# Side-chain replacements in a minibinder against a bacterial DsrE family protein

A phenylalanine on one of the helices of the target, a bacterial DsrE family protein, lay among leucines and a methionine in a greasy patch bordered by charged residues. A 91-residue minibinder was modelled against this site. All structures and outcomes described here came from computational prediction, and none was tested experimentally.

Target sequence: MKKVAVVVRDPGRQYEALRSALGCLLEDHQVSYVVLHEEIKPDEAFSDNLGFLEEMEGRRYSNNPANAEKYDFTLLGLPEIGELLREQEIIIPF

Starting binder sequence: SLKEAVREVRRNNSDLLAEIKEARAKGELPSEEVKDKLREFFSDLLDAMIKNSSVFKNLNKEEYLKEFDEALKKADSSFSYKESIARVLFR

In silico complex, binder last:
């Protein structure tokens, strides 16, 4: 078990990043899914996979308040995201 | 919990998962025996998800097993069971 952060900047890769985070959860890692800047635009599959993230005790963070208000992300500013990332053993950028 | 159910399935298959890791490090294809064990591992994982996940409680287990079986039939030296499982589960 390792502490893993999956961090996505590219809004076109938000779903791909989520799948990577879910794969890490199936490997029994402690996973943080971090969406930077852009609001997600979830379809049904995206929403289902966010539900699975929650059921596997994954965490979801964003610096965009819309993600926090609409999609249950924990709001962190960039400095707090920096502190989170310093605690991780593996960082997977997208 | 779903997380603990998944851990139990992995624990019950720890020898298989170690064998696959070693074989992949050597660039070896999974044997037919290993493929059979992987099908059983995935079947047990699906059972855990049906029982413990509201997202997957109504999944069509036979369809997911069929998709995984097709991936096993196409396996080559680059095969990753982790990627194959994630692709089937998280389309």
């Amino acid at each position: 078990m390792k502490k893993v952060a999956v961090v996505v900047r590219d809004p076109g890769r938000q779903y791909e990043a989520l799948r990577s985070a879910l794969g890490c959860l199936l490997e029994d890692h402690q996973v943080s899914y971090v969406v930077l800047h852009e609001e997600i635009k979830p379809d049904e599959a995206f929403s289902d996979n966010l539900g699975f993230l929650e059921e596997m005790e994954g965490r979801r963070y964003s610096n965009n308040p819309a993600n926090a208000e609409k999609y249950d992300f924990t709001l962190l500013g960039l400095p707090e995201i920096g502190e989170l990332l310093r605690e991780q053993e593996i960082i997977i950028p997208f | 919990s779903l997380k603990e159910a998944v851990r139990e399935v992995r624990r019950n298959n720890s020898d298989l998962l170690a064998e696959i890791k070693e074989a992949r490090a050597k660039g070896e294809l999974p044997s037919e025996e290993v493929k059979d064990k992987l099908r059983e591992f995935f079947s047990d994982l699906l059972d855990a998800m049906i029982k413990n996940s509201s997202v997957f409680k109504n999944l069509n287990k036979e369809e997911y097993l069929k998709e995984f079986d097709e991936a096993l039939k196409k396996a080559d030296s680059s095969f990753s069971y982790k990627e194959s499982i994630a692709r089937v589960l998280f389309r």

Each round altered the binder and was compared with the current lead, initially the starting design.

## 1. Ser53 to His

Replacing Ser53 with His was predicted to diminish binding sharply. This loop serine had hydrogen-bonded to the target's Glu55, whereas histidine only rested against Glu55 and Phe52. Binder residues Leu2, Val6 and Ser54 also each lost a contact, suggesting that the larger ring disturbed its surroundings.

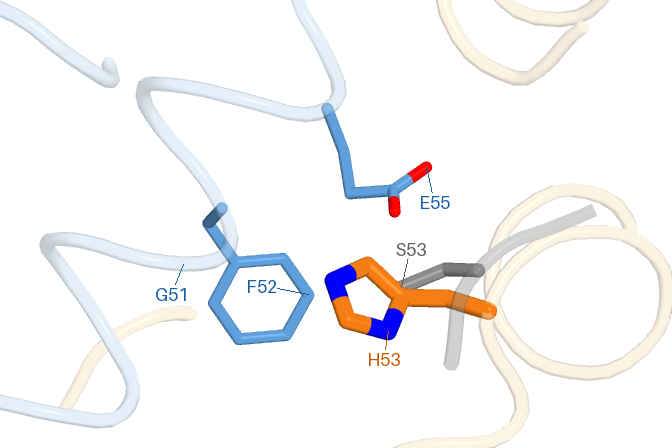
Ser53 to His beside target Gly51, Phe52 and Glu55, with the old side chain in gray, the new one in orange and target residues in blue. The close-ups each come from a single predicted structure, whose polar contacts are dashed; a bond that most other predictions lack is treated as absent in the text.

## 2. Leu2 to Lys

Lys in place of Leu2, in the first helix, was predicted to diminish binding greatly. Leucine had packed against the target's Phe52, Glu55 and Met56, but lysine kept only Glu55. A charged side chain was probably a poor cover for the two hydrophobic residues.

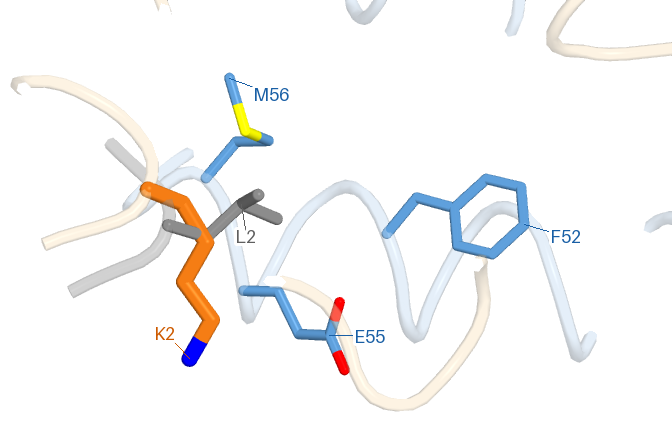
Leu2 to Lys with target Phe52, Glu55 and Met56.

## 3. Lys82 to Arg

Changing Lys82 to Arg in the fourth helix left predicted binding about the same. Arginine still lay against the target's Glu27 and also reached Gly23, but the lysine's salt bridge to Glu27 was gone. The starting design remained the current lead.

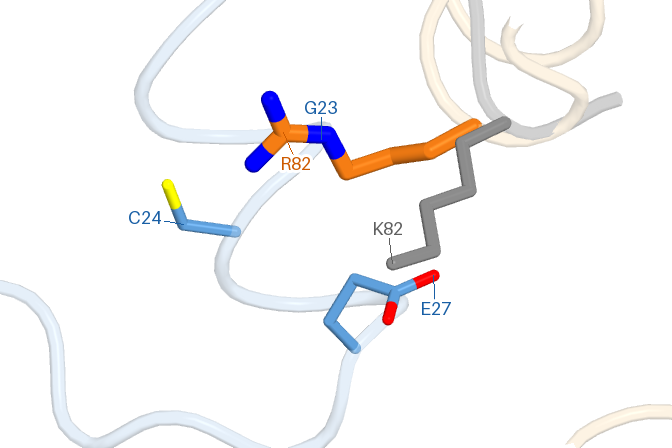
Lys82 to Arg with target Gly23, Cys24 and Glu27.

## 4. Lys3 to Asn, Ser53 to Lys, Phe56 to Trp

Together, Lys3 to Asn, Ser53 to Lys and Phe56 to Trp were predicted to diminish binding substantially. Asn3 hydrogen-bonded to the target's Glu57 and Met56 backbone, Lys53 formed a salt bridge with Glu55, and Trp56 kept the contact with Phe52. However, the binder's Leu2, Val6 and Ser54 lost the same contacts as in round 1, which hinted again at crowding around position 53.

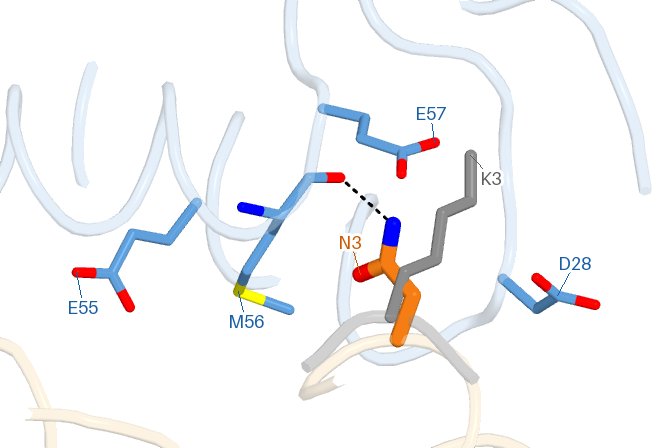
Lys3 to Asn with target Asp28, Glu55, Met56 and Glu57.

## 5. Arg7 to His, Arg10 to Phe, Phe90 to Asn

The combination of Arg7 to His, Arg10 to Phe and Phe90 to Asn was predicted to diminish binding severely. The first helix lost its salt bridges to the target's Asp28 and Glu27. Near the binder's C-terminus, Phe90 had nestled among target Arg19, Leu22, Leu26, Asn49 and Phe52, a pocket that asparagine merely grazed. The binder shifted on the target, and no single replacement could be blamed.

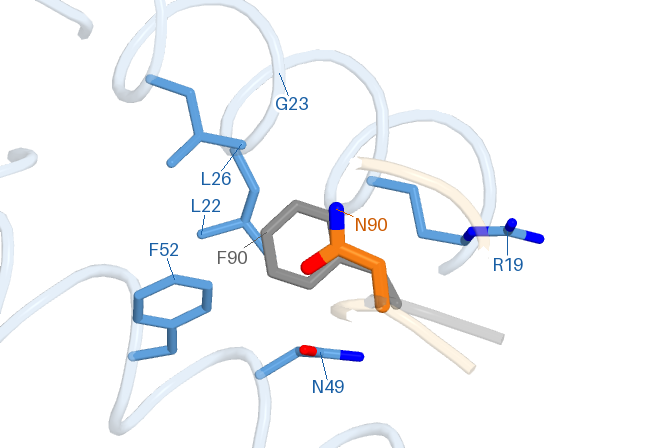
Phe90 to Asn with target Arg19, Leu22, Leu26, Asn49 and Phe52.

## 6. Phe90 to His

On its own, Phe90 to His was predicted to diminish binding by a wide margin. Histidine preserved the backbone hydrogen bond to the target's Tyr15 and the packing on Arg19, but lost Leu22, Leu26, Asn49 and Phe52. The smaller, more polar ring appeared unable to fill this largely hydrophobic pocket.

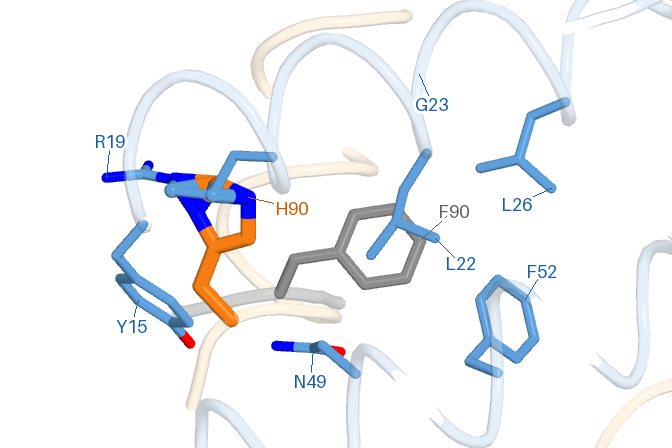
Phe90 to His with target Tyr15, Arg19, Leu22, Leu26, Asn49 and Phe52.

## 7. Phe56 to Leu, Leu89 to Val, Phe90 to Trp

A variant carrying Phe56 to Leu, Leu89 to Val and Phe90 to Trp was predicted to diminish binding. Leu56 still met the target's Phe52, Val89 gave up a marginal contact with Leu26, and Trp90 retained all the phenylalanine's partners. The binder's Arg10 lost its salt bridge to target Glu27, but other contacts appeared, leaving no clear explanation.

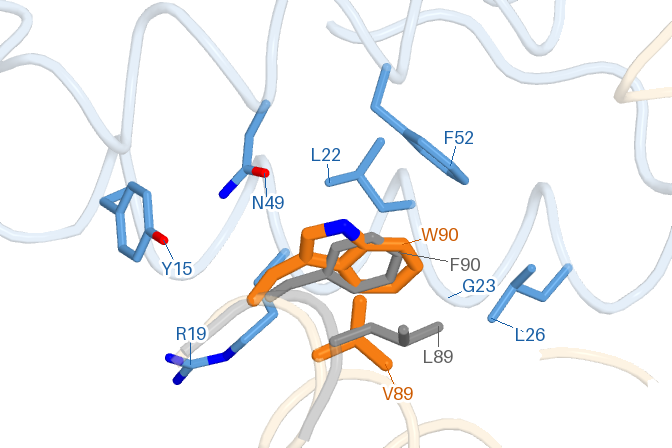
Phe90 to Trp and Leu89 to Val with target Arg19, Leu22, Leu26 and Phe52.

## 8. Lys3 to Gln, Phe90 to Met, Arg91 to Glu

With Lys3 to Gln, Phe90 to Met and Arg91 to Glu, the changes were predicted to diminish binding drastically. The binder could not be placed reliably, so its new contacts were unknown. Losing both the pocket's ring and a positive charge beside the target's Glu57 may have contributed.

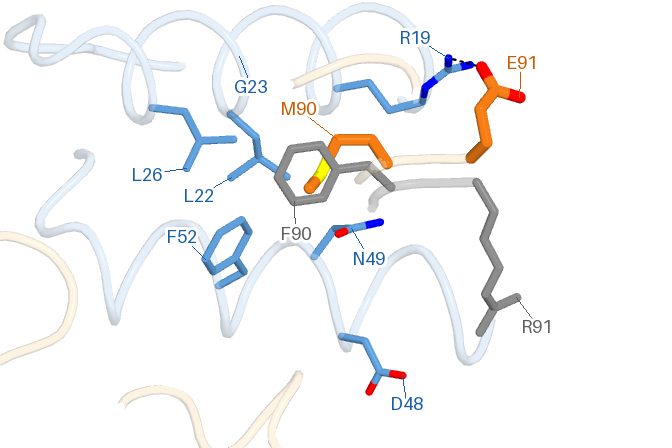
Phe90 to Met and Arg91 to Glu with target Arg19, Leu22, Leu26 and Phe52.

## 9. Val6 to Trp, Ile85 to Trp, Phe90 to Trp

Tryptophans replacing Val6, Ile85 and Phe90 were predicted to diminish binding markedly. Trp6 kept the valine's contacts with target Leu26 and Met56, and Trp85 pressed on Leu26, which isoleucine had only brushed. Trp90, however, lost Leu26 and Phe52. Three large rings may have competed for too little space.

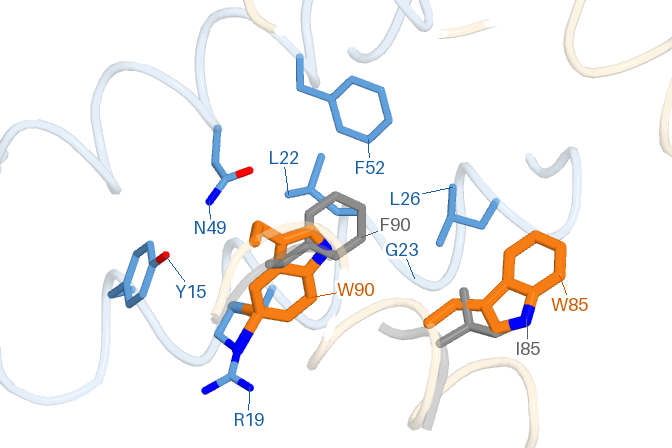
Phe90 to Trp and Ile85 to Trp with target Arg19, Leu22, Leu26 and Phe52.

## 10. Ala86 to Val

Ala86 to Val, in the fourth helix, was predicted to boost binding. Alanine had made no consistent contact, while valine packed against the target's Arg19. Its two extra methyl groups probably filled a gap alongside the arginine. This variant became the current lead.

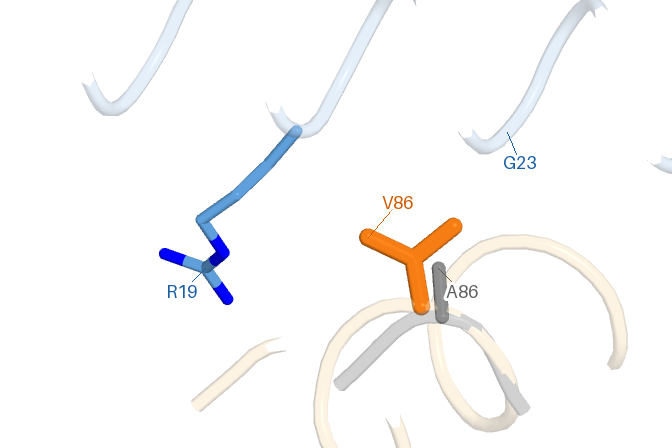
Ala86 to Val with target Arg19 and Gly23.

## 11. Lys82 to Arg

Repeated on the current lead, Lys82 to Arg made little difference to predicted binding and was not kept. The salt bridge to the target's Glu27 again disappeared, while the binder's Tyr81 gained a hydrogen bond to that glutamate, possibly compensating.

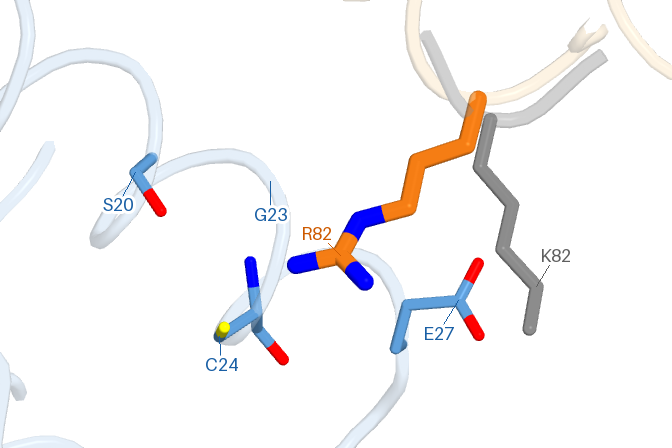
Lys82 to Arg with target Ser20, Gly23, Cys24 and Glu27.

## 12. Ser54 to Tyr, Ile85 to Ala, Phe90 to Tyr

Ser54 to Tyr, Ile85 to Ala and Phe90 to Tyr were jointly predicted to diminish binding strongly. Tyr54 traded a side-chain hydrogen bond to the target's Glu55 for packing, Ala85 stayed at the fringe of Leu26, and Tyr90 kept every pocket contact. These modest differences did not explain so large a drop, although a hydroxyl in the hydrophobic pocket could have been costly.

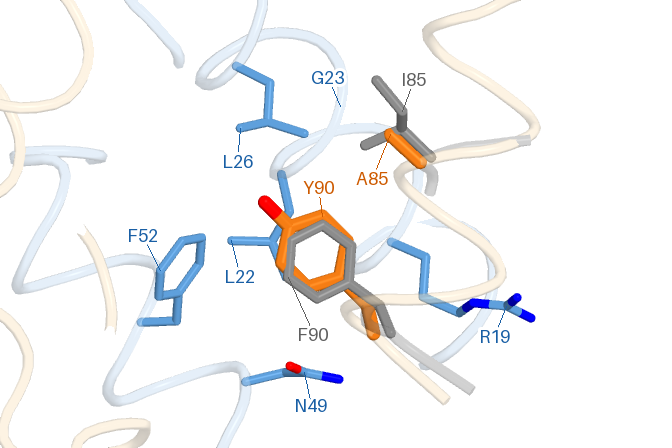
Phe90 to Tyr and Ile85 to Ala with target Arg19, Leu22, Leu26 and Phe52.

## 13. Phe56 to Lys, Ile85 to Met, Arg87 to Asp

Introduced together, Phe56 to Lys, Ile85 to Met and Arg87 to Asp were predicted to boost binding. Lys56 maintained the loop's packing on the target's Phe52, and Met85 made no lasting contact. Asp87 formed a salt bridge with target Arg19, where the binder had previously offered another arginine. Turning like charges into an attractive pair was a plausible cause, though it was not isolated. All three replacements entered the current lead.

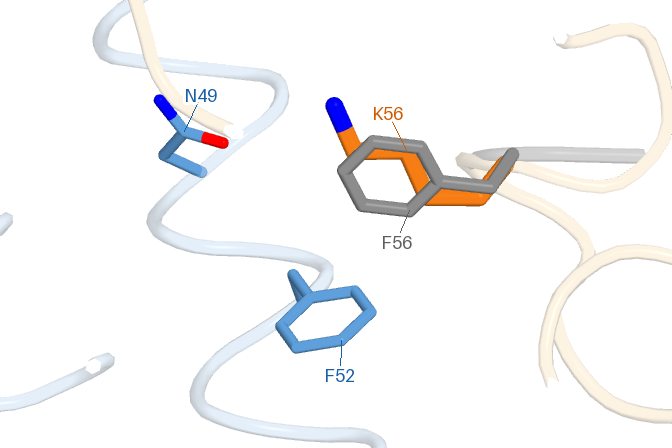
Phe56 to Lys with target Asn49 and Phe52.

## 14. Arg7 to Asn, Met49 to Ile, Phe90 to Tyr

The set of Arg7 to Asn, Met49 to Ile and Phe90 to Tyr was predicted to diminish binding. Asn7 made a hydrogen bond instead of a salt bridge to the target's Asp28, and Ile49, in the second helix, still packed on Phe52. Tyr90 gained packing on target Arg19 but lost Asn49. Either the missing charge pair or the added hydroxyl could have been responsible.

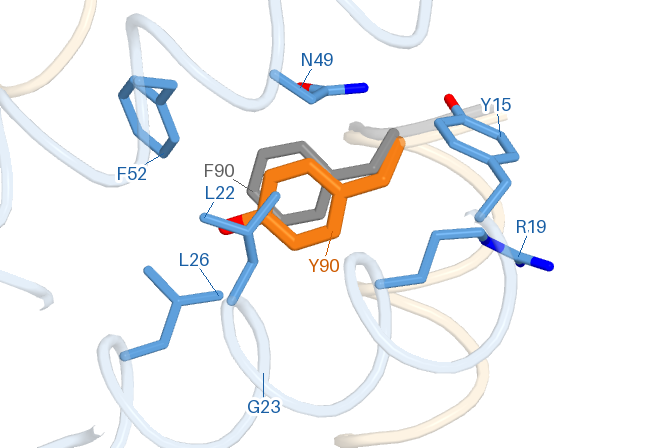
Phe90 to Tyr with target Tyr15, Arg19, Leu22, Leu26, Asn49 and Phe52.

## 15. Met49 to Leu, Ser54 to Pro, Asp87 to Asn

Predicted binding was essentially unchanged by Met49 to Leu, Ser54 to Pro and Asp87 to Asn, and none was retained. Leu49 stayed on the target's Phe52, while Pro54 lost both hydrogen bonds to Glu55. Asn87 hydrogen-bonded to target Arg19, suggesting that a neutral polar partner could stand in for the salt bridge.

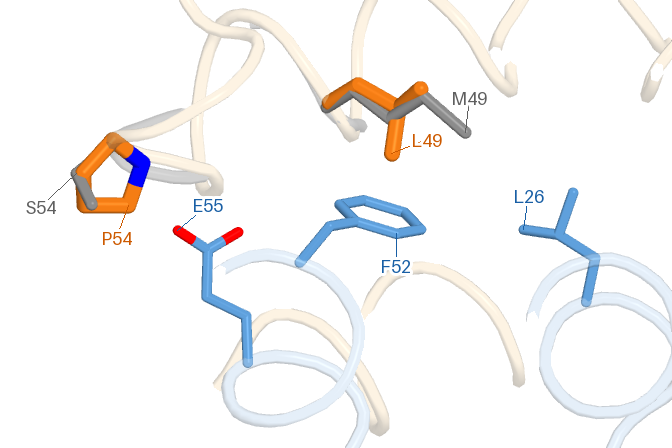
Met49 to Leu and Ser54 to Pro with target Leu26, Phe52 and Glu55.

## 16. Ser54 to Pro

Ser54 to Pro alone was also neutral for predicted binding and was not adopted. Proline, which lacks both a hydroxyl and a backbone NH, again made no hydrogen bonds to the target's Glu55. Either those bonds contributed little or a stiffer loop offset their loss.

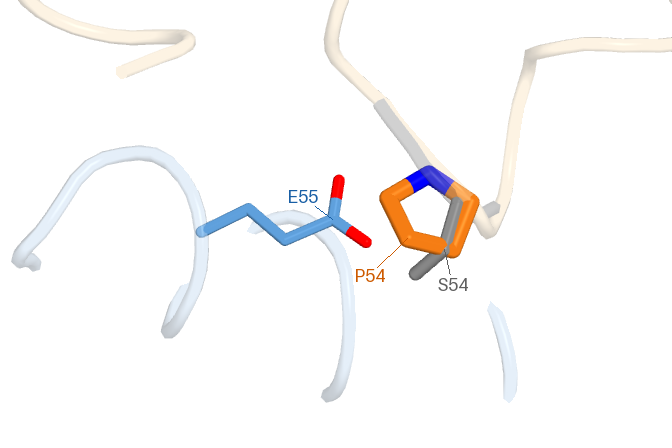
Ser54 to Pro with target Glu55.

## 17. Leu2 to Ala

Shortening Leu2 to Ala was predicted to diminish binding steeply. Alanine lost the target's Phe52 and scarcely reached Glu55 and Met56, and the binder adopted a different orientation. Taken with round 2, this suggested that the position needed both hydrophobicity and bulk.

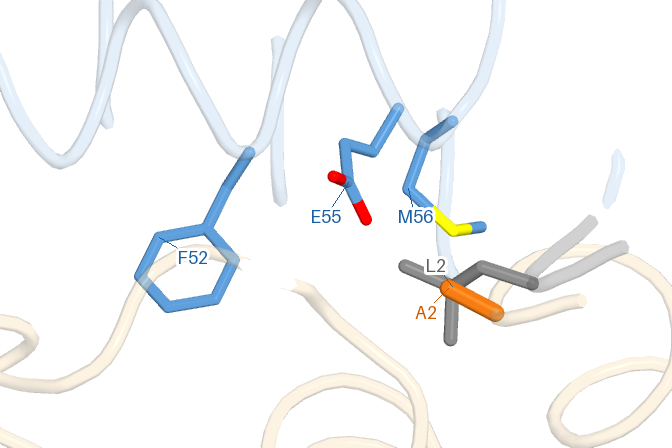
Leu2 to Ala with target Phe52, Glu55 and Met56.

## 18. Arg10 to Tyr

With Arg10 changed to Tyr, predicted binding held roughly level, and the current lead stood. By now the arginine hydrogen-bonded to the backbone of target Leu26 and lay against Glu27 without a salt bridge. Tyrosine packed on both residues, apparently an even exchange.

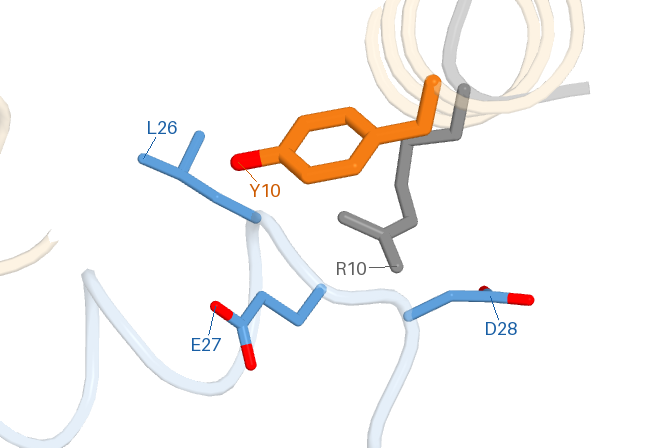
Arg10 to Tyr with target Leu26, Glu27 and Asp28.

## 19. Arg10 to Leu, Ser53 to Ala, Lys82 to Arg

Combining Arg10 to Leu, Ser53 to Ala and Lys82 to Arg was predicted to diminish binding. Leu10 packed on the target's Glu27 and Asp28 but lost the bond to Leu26, and Ala53 could not hydrogen-bond to Glu55. Arg82 kept the salt bridge to Glu27, while the binder's Lys56 left target Phe52. Since Arg82 had twice been neutral, the other two replacements were the likelier causes.

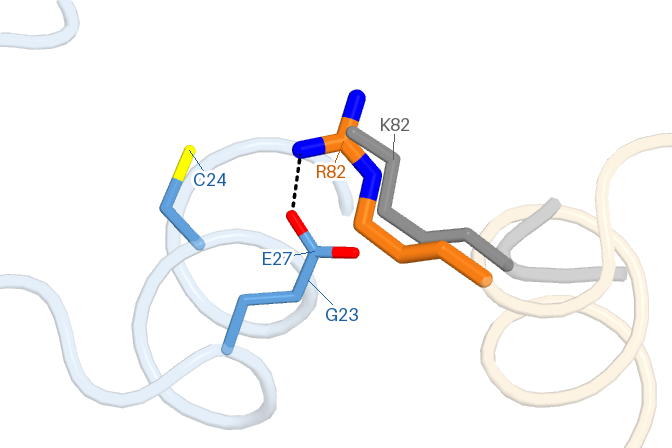
Lys82 to Arg with target Gly23, Cys24 and Glu27.

## What the predictions favored

The best design came from round 13 and carried Phe56 to Lys, Ile85 to Met, Ala86 to Val and Arg87 to Asp. Its interface was modelled with confidence, and it was predicted to bind far better than the starting design.

Final binder sequence: SLKEAVREVRRNNSDLLAEIKEARAKGELPSEEVKDKLREFFSDLLDAMIKNSSVKKNLNKEEYLKEFDEALKKADSSFSYKESMVDVLFR

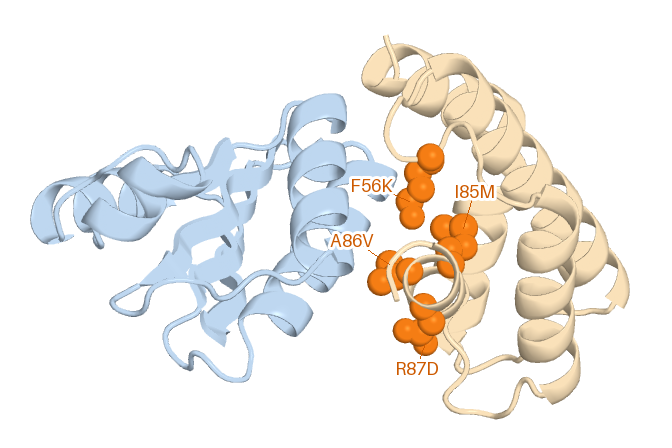
The final complex, with the target in pale blue, the binder in pale orange and side chains that differ from the start as orange spheres.

The predictions favored two hydrophobic anchors on the binder: Leu2 against the target's Phe52 and Met56, and Phe90 among Leu22, Leu26 and Phe52. Every variant that altered either fared worse, although only Lys2, Ala2 and His90 were tested alone. Binder positions 49 and 56 also covered target Phe52 but accepted other side chains.

Around this core, the predictions favored a small hydrogen-bonding serine at binder position 53 for target Glu55. Beside target Arg19, they favored valine at 86 and, less certainly, an acidic or neutral polar residue at 87. The binder's Lys3, Arg7 and Lys82 paired with the target's acidic Glu57, Asp28 and Glu27, while positions 10, 54 and 82 tolerated some change. The main things to avoid were smaller or polar anchors, bulk at position 53, and several large rings crowded around the target's Leu26.